# A minibinder against a bacterial truncated hemoglobin

The binder covered a broad, mostly helical surface of a bacterial group 1 truncated hemoglobin, where hydrophobic side chains lay among charged and polar ones. No binder was made or tested, so all structures and outcomes were computed.

Target sequence: MSSLFERIGGKPAVEAAVDLFYEKVLADNRIKHFFEGVDMKRQANHQKMFLTYAFGGAPNYPGKSMRQAHQRLVDDLGLTDEHFDAVIENLGATLKELGVADDRIGEAAAIAESTRNDVLCR

Starting binder, 73 residues in three helices: SESVRAFFKSLSESSLKFFAKVLIYYVFYRIAYAQNGDDEDFFEFLEELSRLLSEFYRLLEEEEEEEEEEEEQ

Backbone model:
């Protein structure tokens, strides 16, 4: 039984947005170093897994919190406010390329900004 | 493509904001596990992220049902 999401054609749109956002992040000199030496096949596999879960529904599994991932960013990778800023800027550029009007991008970025302290473990 | 752009132009403000939040957490998760993460940790994190995306689907469905009710007389 297909989801409502599939019936309205949202699947290709979500795939395009995810690809575009990630491509911009990989090209940004301020943050691309987090991906240096990364196996690109592993990264492509991770994206496939995300999209598979997103479109097919996920089984119920016990999961680690997003907080554990965020602690890794800060403690092991040295994530800073400046890195967060770069990601927010790339989010805005992604939405602009997808045709979202600038005022709506600003409102979406403000919501994304609200995640800053969570991501930076503050 | 034109259909992708049309989809994002038509999103309600609530759906767009929720989607932006999902994208932010997705990218930071990718950064956290880009170098030497355990793939099983990635699977477990994905389950939490996919739950957020499922709520995005519910918002879209709610908006579609409201539009259908308004068009019916």
């Amino acid at each position: 039984m297909s989801s409502l999401f599939e019936r309205i054609g949202g699947k290709p749109a979500v795939e395009a947005a995810v690809d575009l956002f990630y491509e911009k992040v990989l090209a940004d000199n301020r943050i691309k170093h987090f991906f240096e030496g990364v196996d690109m096949k592993r990264q492509a596999n991770h994206q496939k897994m995300f999209l598979t879960y997103a479109f097919g529904g996920a089984p119920n599994y016990p999961g680690k919190s997003m907080r554990q991932a965020h602690q890794r960013l800060v403690d092991d990778l040295g994530l800073t406010d400046e890195h967060f800023d770069a990601v927010i800027e790339n989010l805005g550029a992604t939405l602009k390329e997808l045709g979202v009007a600038d005022d709506r991008i600003g409102e979406a970025a403000a919501i994304a900004e609200s995640t800053r302290n969570d991501v930076l473990c503050r | 493509s034109e259909s992708v752009r049309a989809f994002f132009k038509s999103l309600s403000e609530s759906s767009l904001k929720f989607f932006a939040k999902v994208l932010i957490y997705y990218v930071f998760y990718r950064i956290a596990y880009a170098q030497n993460g355990d793939d099983e940790d990635f699977f477990e994190f994905l389950e939490e992220l996919s739950r957020l995306l499922s709520e995005f689907y519910r918002l879209l469905e709610e908006e579609e049902e409201e539009e259908e009710e308004e068009e019916e007389q």

Each step altered the best design so far and was compared with it. Substitutions were always in the binder, and were carried forward only where stated.

## Step 1: Tryptophan in place of Leu23

Leu23, in helix 2, rested against target Val18, Phe21 and Leu91. With tryptophan, predicted affinity seemed unchanged. The ring added target Ala17, but neighboring binder residues lost contacts, perhaps cancelling the gain.

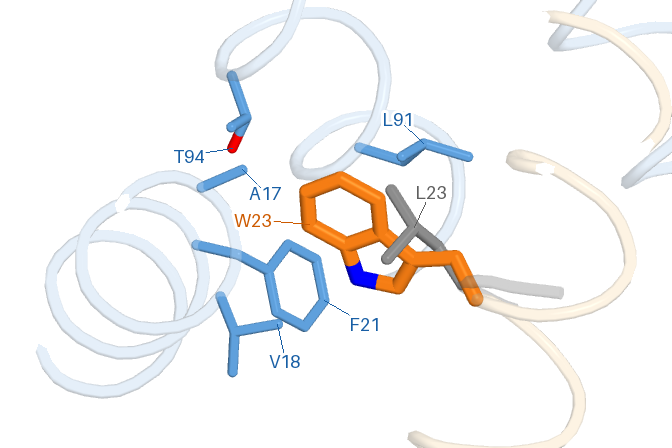
Tryptophan (new, orange) in place of Leu23 (old, gray), with target Ala17, Val18, Phe21 and Leu91 (blue). Each close-up shows one of several predicted models, with close polar atoms joined by dashes; the description keeps to bonds found in a majority of the models.

## Step 2: Lysine in place of Arg30

Arg30, in helix 2, hydrogen-bonded to target Tyr22, Gln43 and Gln47. After the change to lysine, the modelled binder held on about as tightly. Lysine still touched Tyr22 and bonded to Gln43, which apparently sufficed.

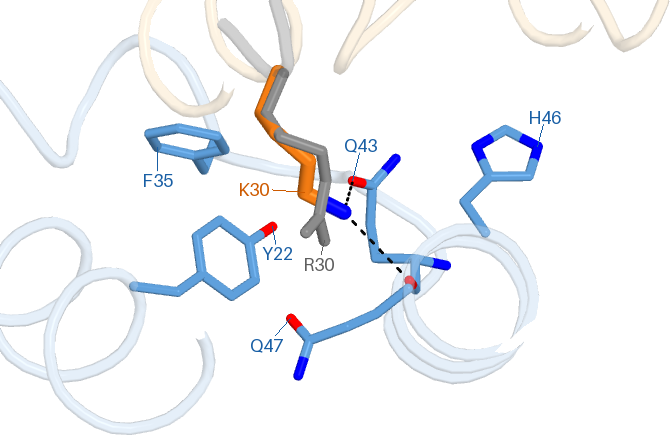
Lysine in place of Arg30, with target Tyr22, Gln43 and Gln47.

## Step 3: Tyrosine in place of Leu23, glutamine in place of Arg51

Leu23 occupied its hydrophobic patch, while Arg51, in helix 3, bonded to the backbone of target Tyr61. With both substitutions, the complex was expected to be as stable as before. Tyrosine retained target Phe21 and Leu91, and glutamine had no lasting partner, suggesting that the backbone bond was dispensable.

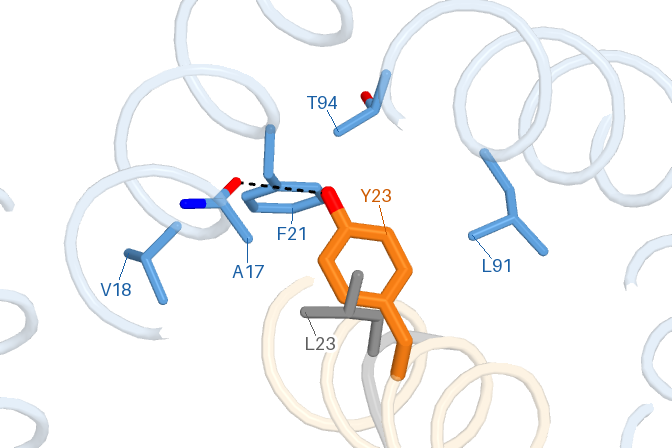
Tyrosine in place of Leu23, with target Phe21 and Leu91.

## Step 4: Glutamate in place of Lys17

Lys17, in helix 2, lay against target Glu107 and Ile111. Predicted binding went up with glutamate, which was carried forward. It still touched Ile111, and binder Arg30 gained target Phe35. The contacts did not readily explain the improvement, since the nearby Glu107 should repel another acid.

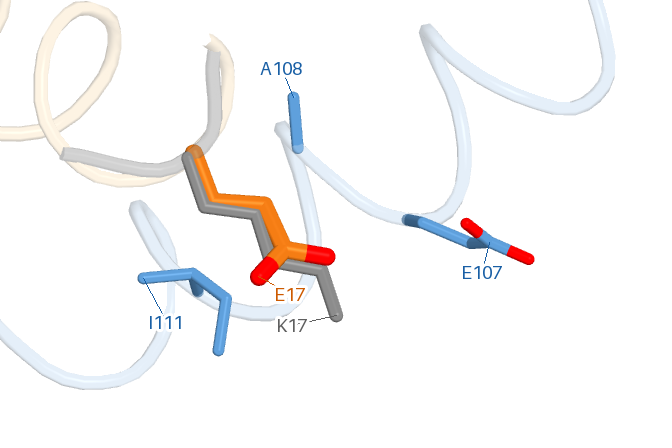
Glutamate in place of Lys17, with target Glu107 and Ile111.

## Step 5: Lysine in place of Glu13, methionine in place of Ala34

In helix 2, Glu13 formed a salt bridge with target Arg104, and Ala34 met target Phe35 and Arg42. When the pair was tried, modelled binding held steady. Lysine traded the bridge for contact with target Glu107, while methionine spread across target Phe35, Val38, Gln43 and His46, possibly compensating.

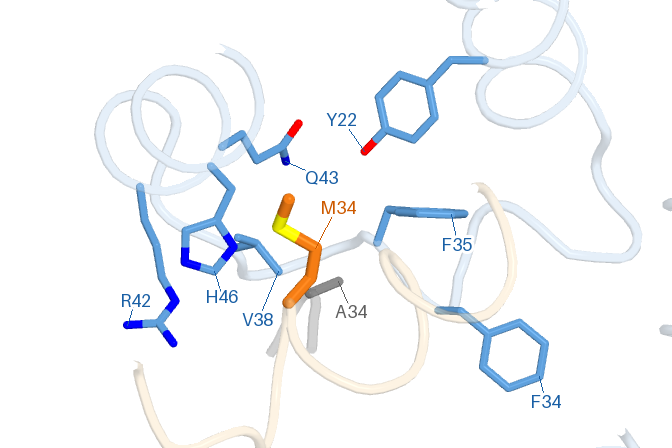
Methionine in place of Ala34, with target Phe35, Val38, Gln43 and His46.

## Step 6: Leucine in place of Gln35, tyrosine in place of Phe56

Gln35, in helix 2, bonded to the backbone of target Phe34 and Glu36; Phe56, in helix 3, grazed target Phe5. The variant's predicted affinity appeared far lower. It could not be placed reliably on the target. Leucine's side chain cannot form hydrogen bonds, a possible cause, but neither substitution was isolated.

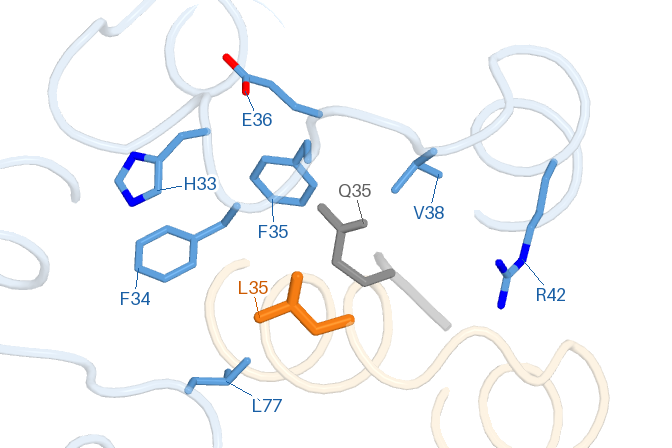
Leucine in place of Gln35, with target Phe34 and Glu36.

## Step 7: Alanine in place of Glu13, glutamine in place of Tyr57

Glu13 paired with target Arg104, while Tyr57, in helix 3, touched target Phe5 and bonded to the backbone of target Ala54. After both substitutions, the computed grip was about as tight. Alanine made only glancing contact and glutamine kept Phe5, so neither polar link seemed essential.

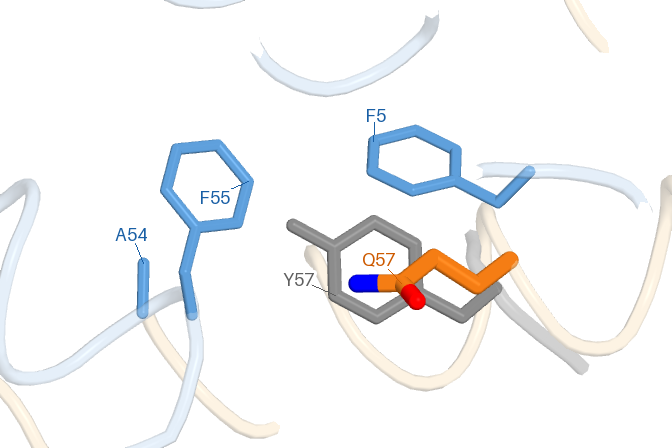
Glutamine in place of Tyr57, with target Phe5 and Ala54.

## Step 8: Arginine in place of Lys21, asparagine in place of Phe43

Lys21, in helix 2, touched target Thr115; Phe43, in helix 3, touched target Met49. Given both changes, the complex was predicted to remain about as stable. Arginine shifted to target Ile111, and asparagine bonded to target Tyr53 and Tyr61, perhaps merely replacing bonds to water.

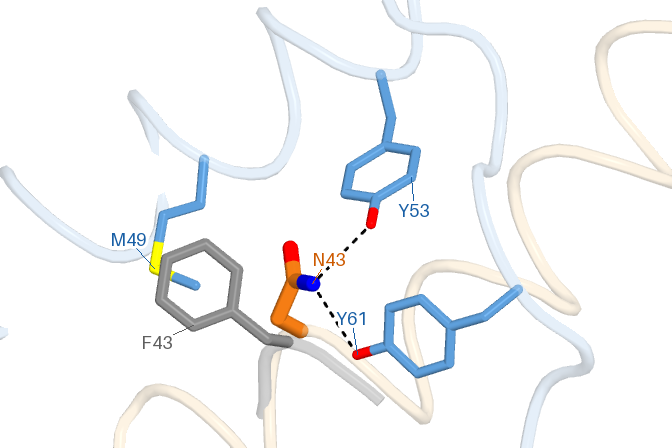
Asparagine in place of Phe43, with target Met49, Tyr53 and Tyr61.

## Step 9: Leucine in place of Ala32, tyrosine in place of Phe45

Ala32, in helix 2, met target Arg72 and Leu73; Phe45, in helix 3, covered target Met66, Gln68 and Ala69. Computed binding went up, and both substitutions were kept. Leucine nestled against Ala69 and Leu73, while tyrosine hydrogen-bonded to target His70. Fuller packing, the new bond or both may have helped.

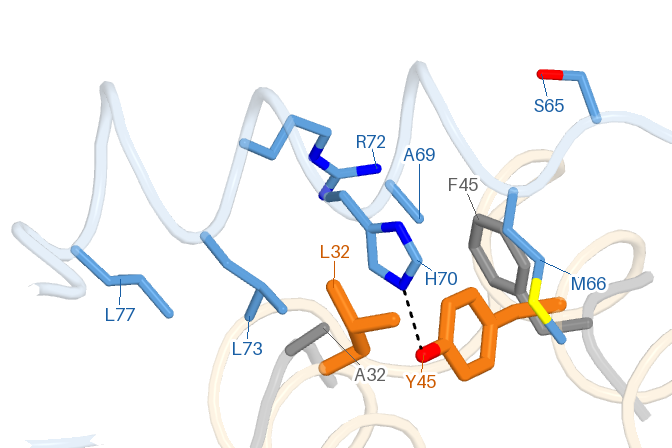
Leucine in place of Ala32 and tyrosine in place of Phe45, with target Ala69, His70 and Leu73.

## Step 10: Lysine in place of Ile31

Ile31, in helix 2, sat among target Phe34, Phe35 and Leu73. When lysine was tried, modelled binding dropped sharply. Lysine bonded to the Phe34 backbone, while binder Gln35 lost its bond there. A charge among hydrophobic groups was probably costly in this design.

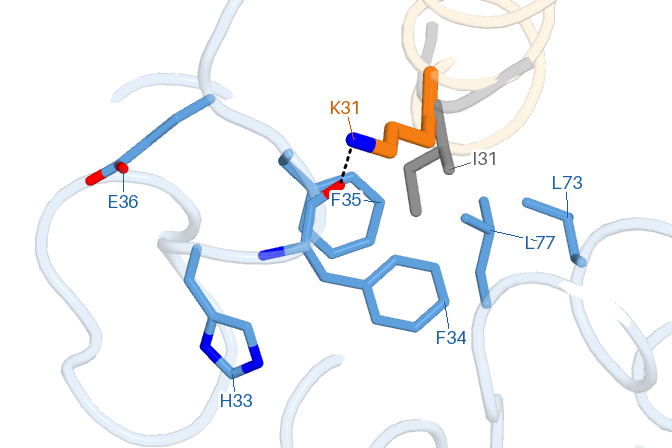
Lysine in place of Ile31, with target Phe34, Phe35 and Leu73.

## Step 11: Tryptophan in place of Phe56

Phe56 now leaned on target Val14. With tryptophan, predicted affinity seemed the same. The larger ring also reached target Phe5, but binder Phe7 and Tyr57 lost contacts with this patch, suggesting that packing was only redistributed.

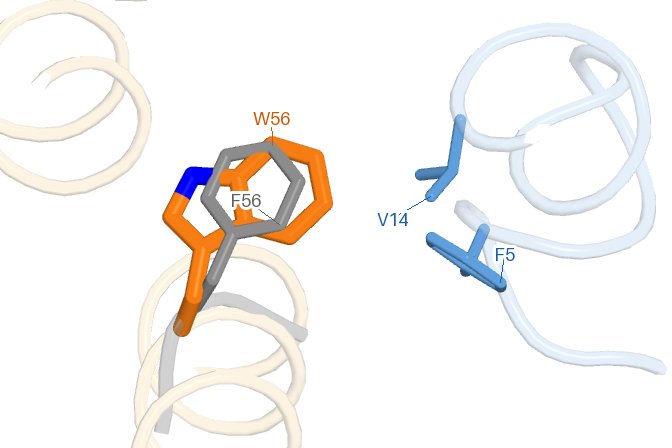
Tryptophan in place of Phe56, with target Phe5 and Val14.

## Step 12: Proline in place of Val4, tyrosine in place of Asn36

Val4, in helix 1, touched target Ala13 and Ala16; Asn36, ending helix 2, brushed target Arg72. After these substitutions, the modelled binder held on more tightly, and both were retained. Proline preserved valine's contacts, while tyrosine lay against target Arg72 and Leu77 and bonded to target Asp76. That wider footprint was a plausible cause, although proline may have contributed.

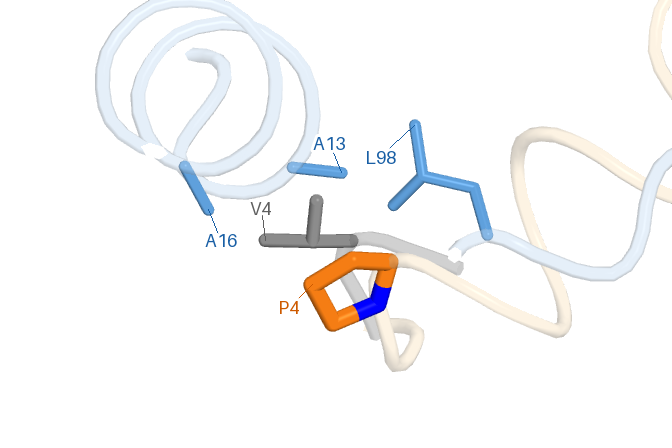
Proline in place of Val4, with target Ala13 and Ala16.

## Step 13: Lysine in place of Arg30

Arg30 now bonded to target Tyr22 and touched target Phe35. With lysine, the complex was expected to be about as stable. Both contacts survived without the hydrogen bond, suggesting that the bond mattered little.

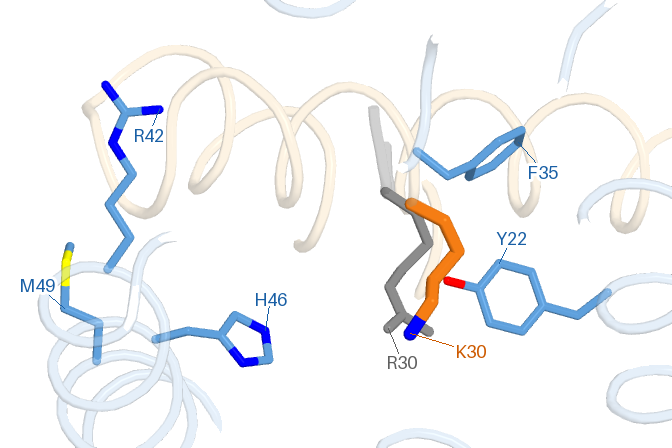
Lysine in place of Arg30, with target Tyr22 and Phe35.

## Step 14: Lysine in place of Ile31, valine in place of Asp41

Ile31 still met target Phe34, Phe35 and Leu73; Asp41, in helix 3, formed a salt bridge with target Arg72. Predicted binding stayed put. Unlike in step 10, lysine retained Leu73 and bonded to the backbone of both target Phe34 and Glu36, perhaps satisfying its charge better. Valine touched target Gln68, Ala69 and Arg72. Either valine or the substitutions from step 12 could have made lysine tolerable.

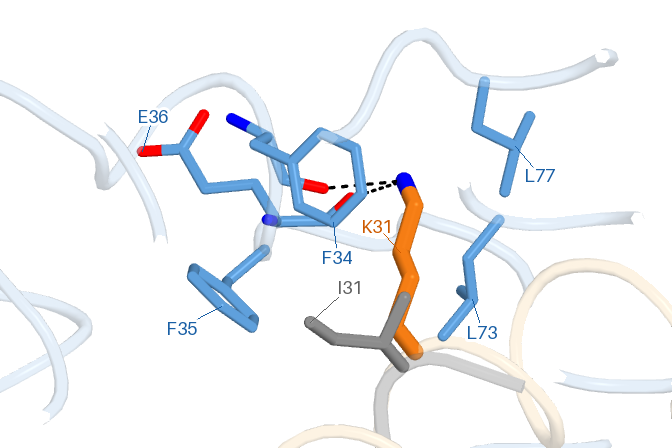
Lysine in place of Ile31, with target Phe34, Glu36 and Leu73.

## Step 15: Glutamine in place of Phe43, asparagine in place of Glu44

In helix 3, Phe43 now lacked a lasting partner, and Glu44 touched target Ser65. With the pair in place, computed binding held steady. Neither newcomer engaged the target firmly, so these positions appeared peripheral.

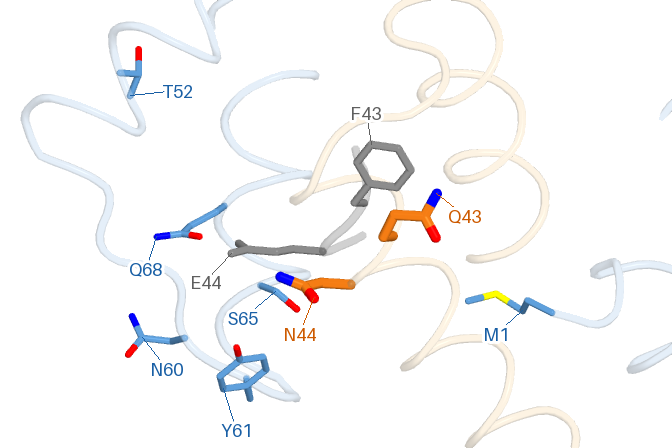
Glutamine in place of Phe43 and asparagine in place of Glu44, with target Tyr61 and Ser65.

## Step 16: Histidine in place of Arg5, serine in place of Phe19

Arg5, in helix 1, met target Glu97 and Leu98; Phe19, in helix 2, covered target Val14, Ala17 and Val18. The variant's predicted affinity appeared far lower. Histidine preserved arginine's contacts, but serine lost the hydrophobic patch, and two binder links to target Arg104 vanished. Removing the phenyl ring was the likelier cause, though it was not tried alone.

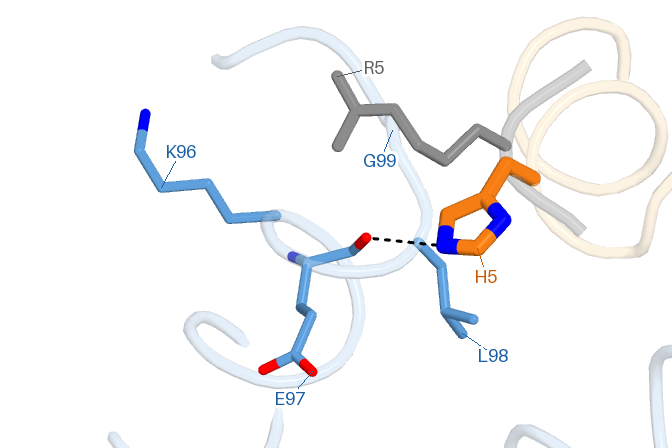
Histidine in place of Arg5, with target Glu97 and Leu98.

## What the target favored

The best design overall carried Pro4, Glu17, Leu32, Tyr36 and Tyr45, and was predicted to bind far better than the starting binder.

Final sequence: SESPRAFFKSLSESSLEFFAKVLIYYVFYRILYAQYGDDEDFFEYLEELSRLLSEFYRLLEEEEEEEEEEEEQ

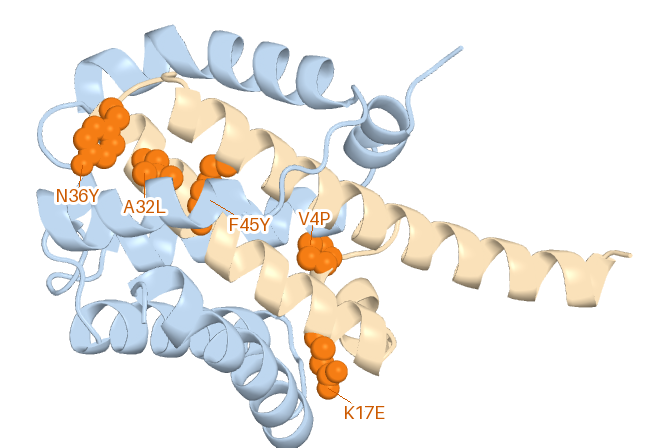
The final complex, with the target pale blue, the binder pale orange and substituted side chains as orange spheres.

The predictions favored a hydrophobic face on binder helix 2: phenylalanine at 19, leucine or a large aromatic at 23, and isoleucine at 31, alongside the unvaried Ile24, Val27 and Phe28. Around it, they favored tyrosines that both packed and hydrogen-bonded, Tyr45 together with Leu32 and Tyr36 together with Pro4, as well as glutamate over lysine at 17.

Binder positions 13, 30, 43 and 57 tolerated change, and extra bulk at 23 or 56 brought no predicted gain. The predictions argued for caution with charge at 31, and against the paired substitutions that removed the Phe19 ring or the backbone-binding amide of Gln35.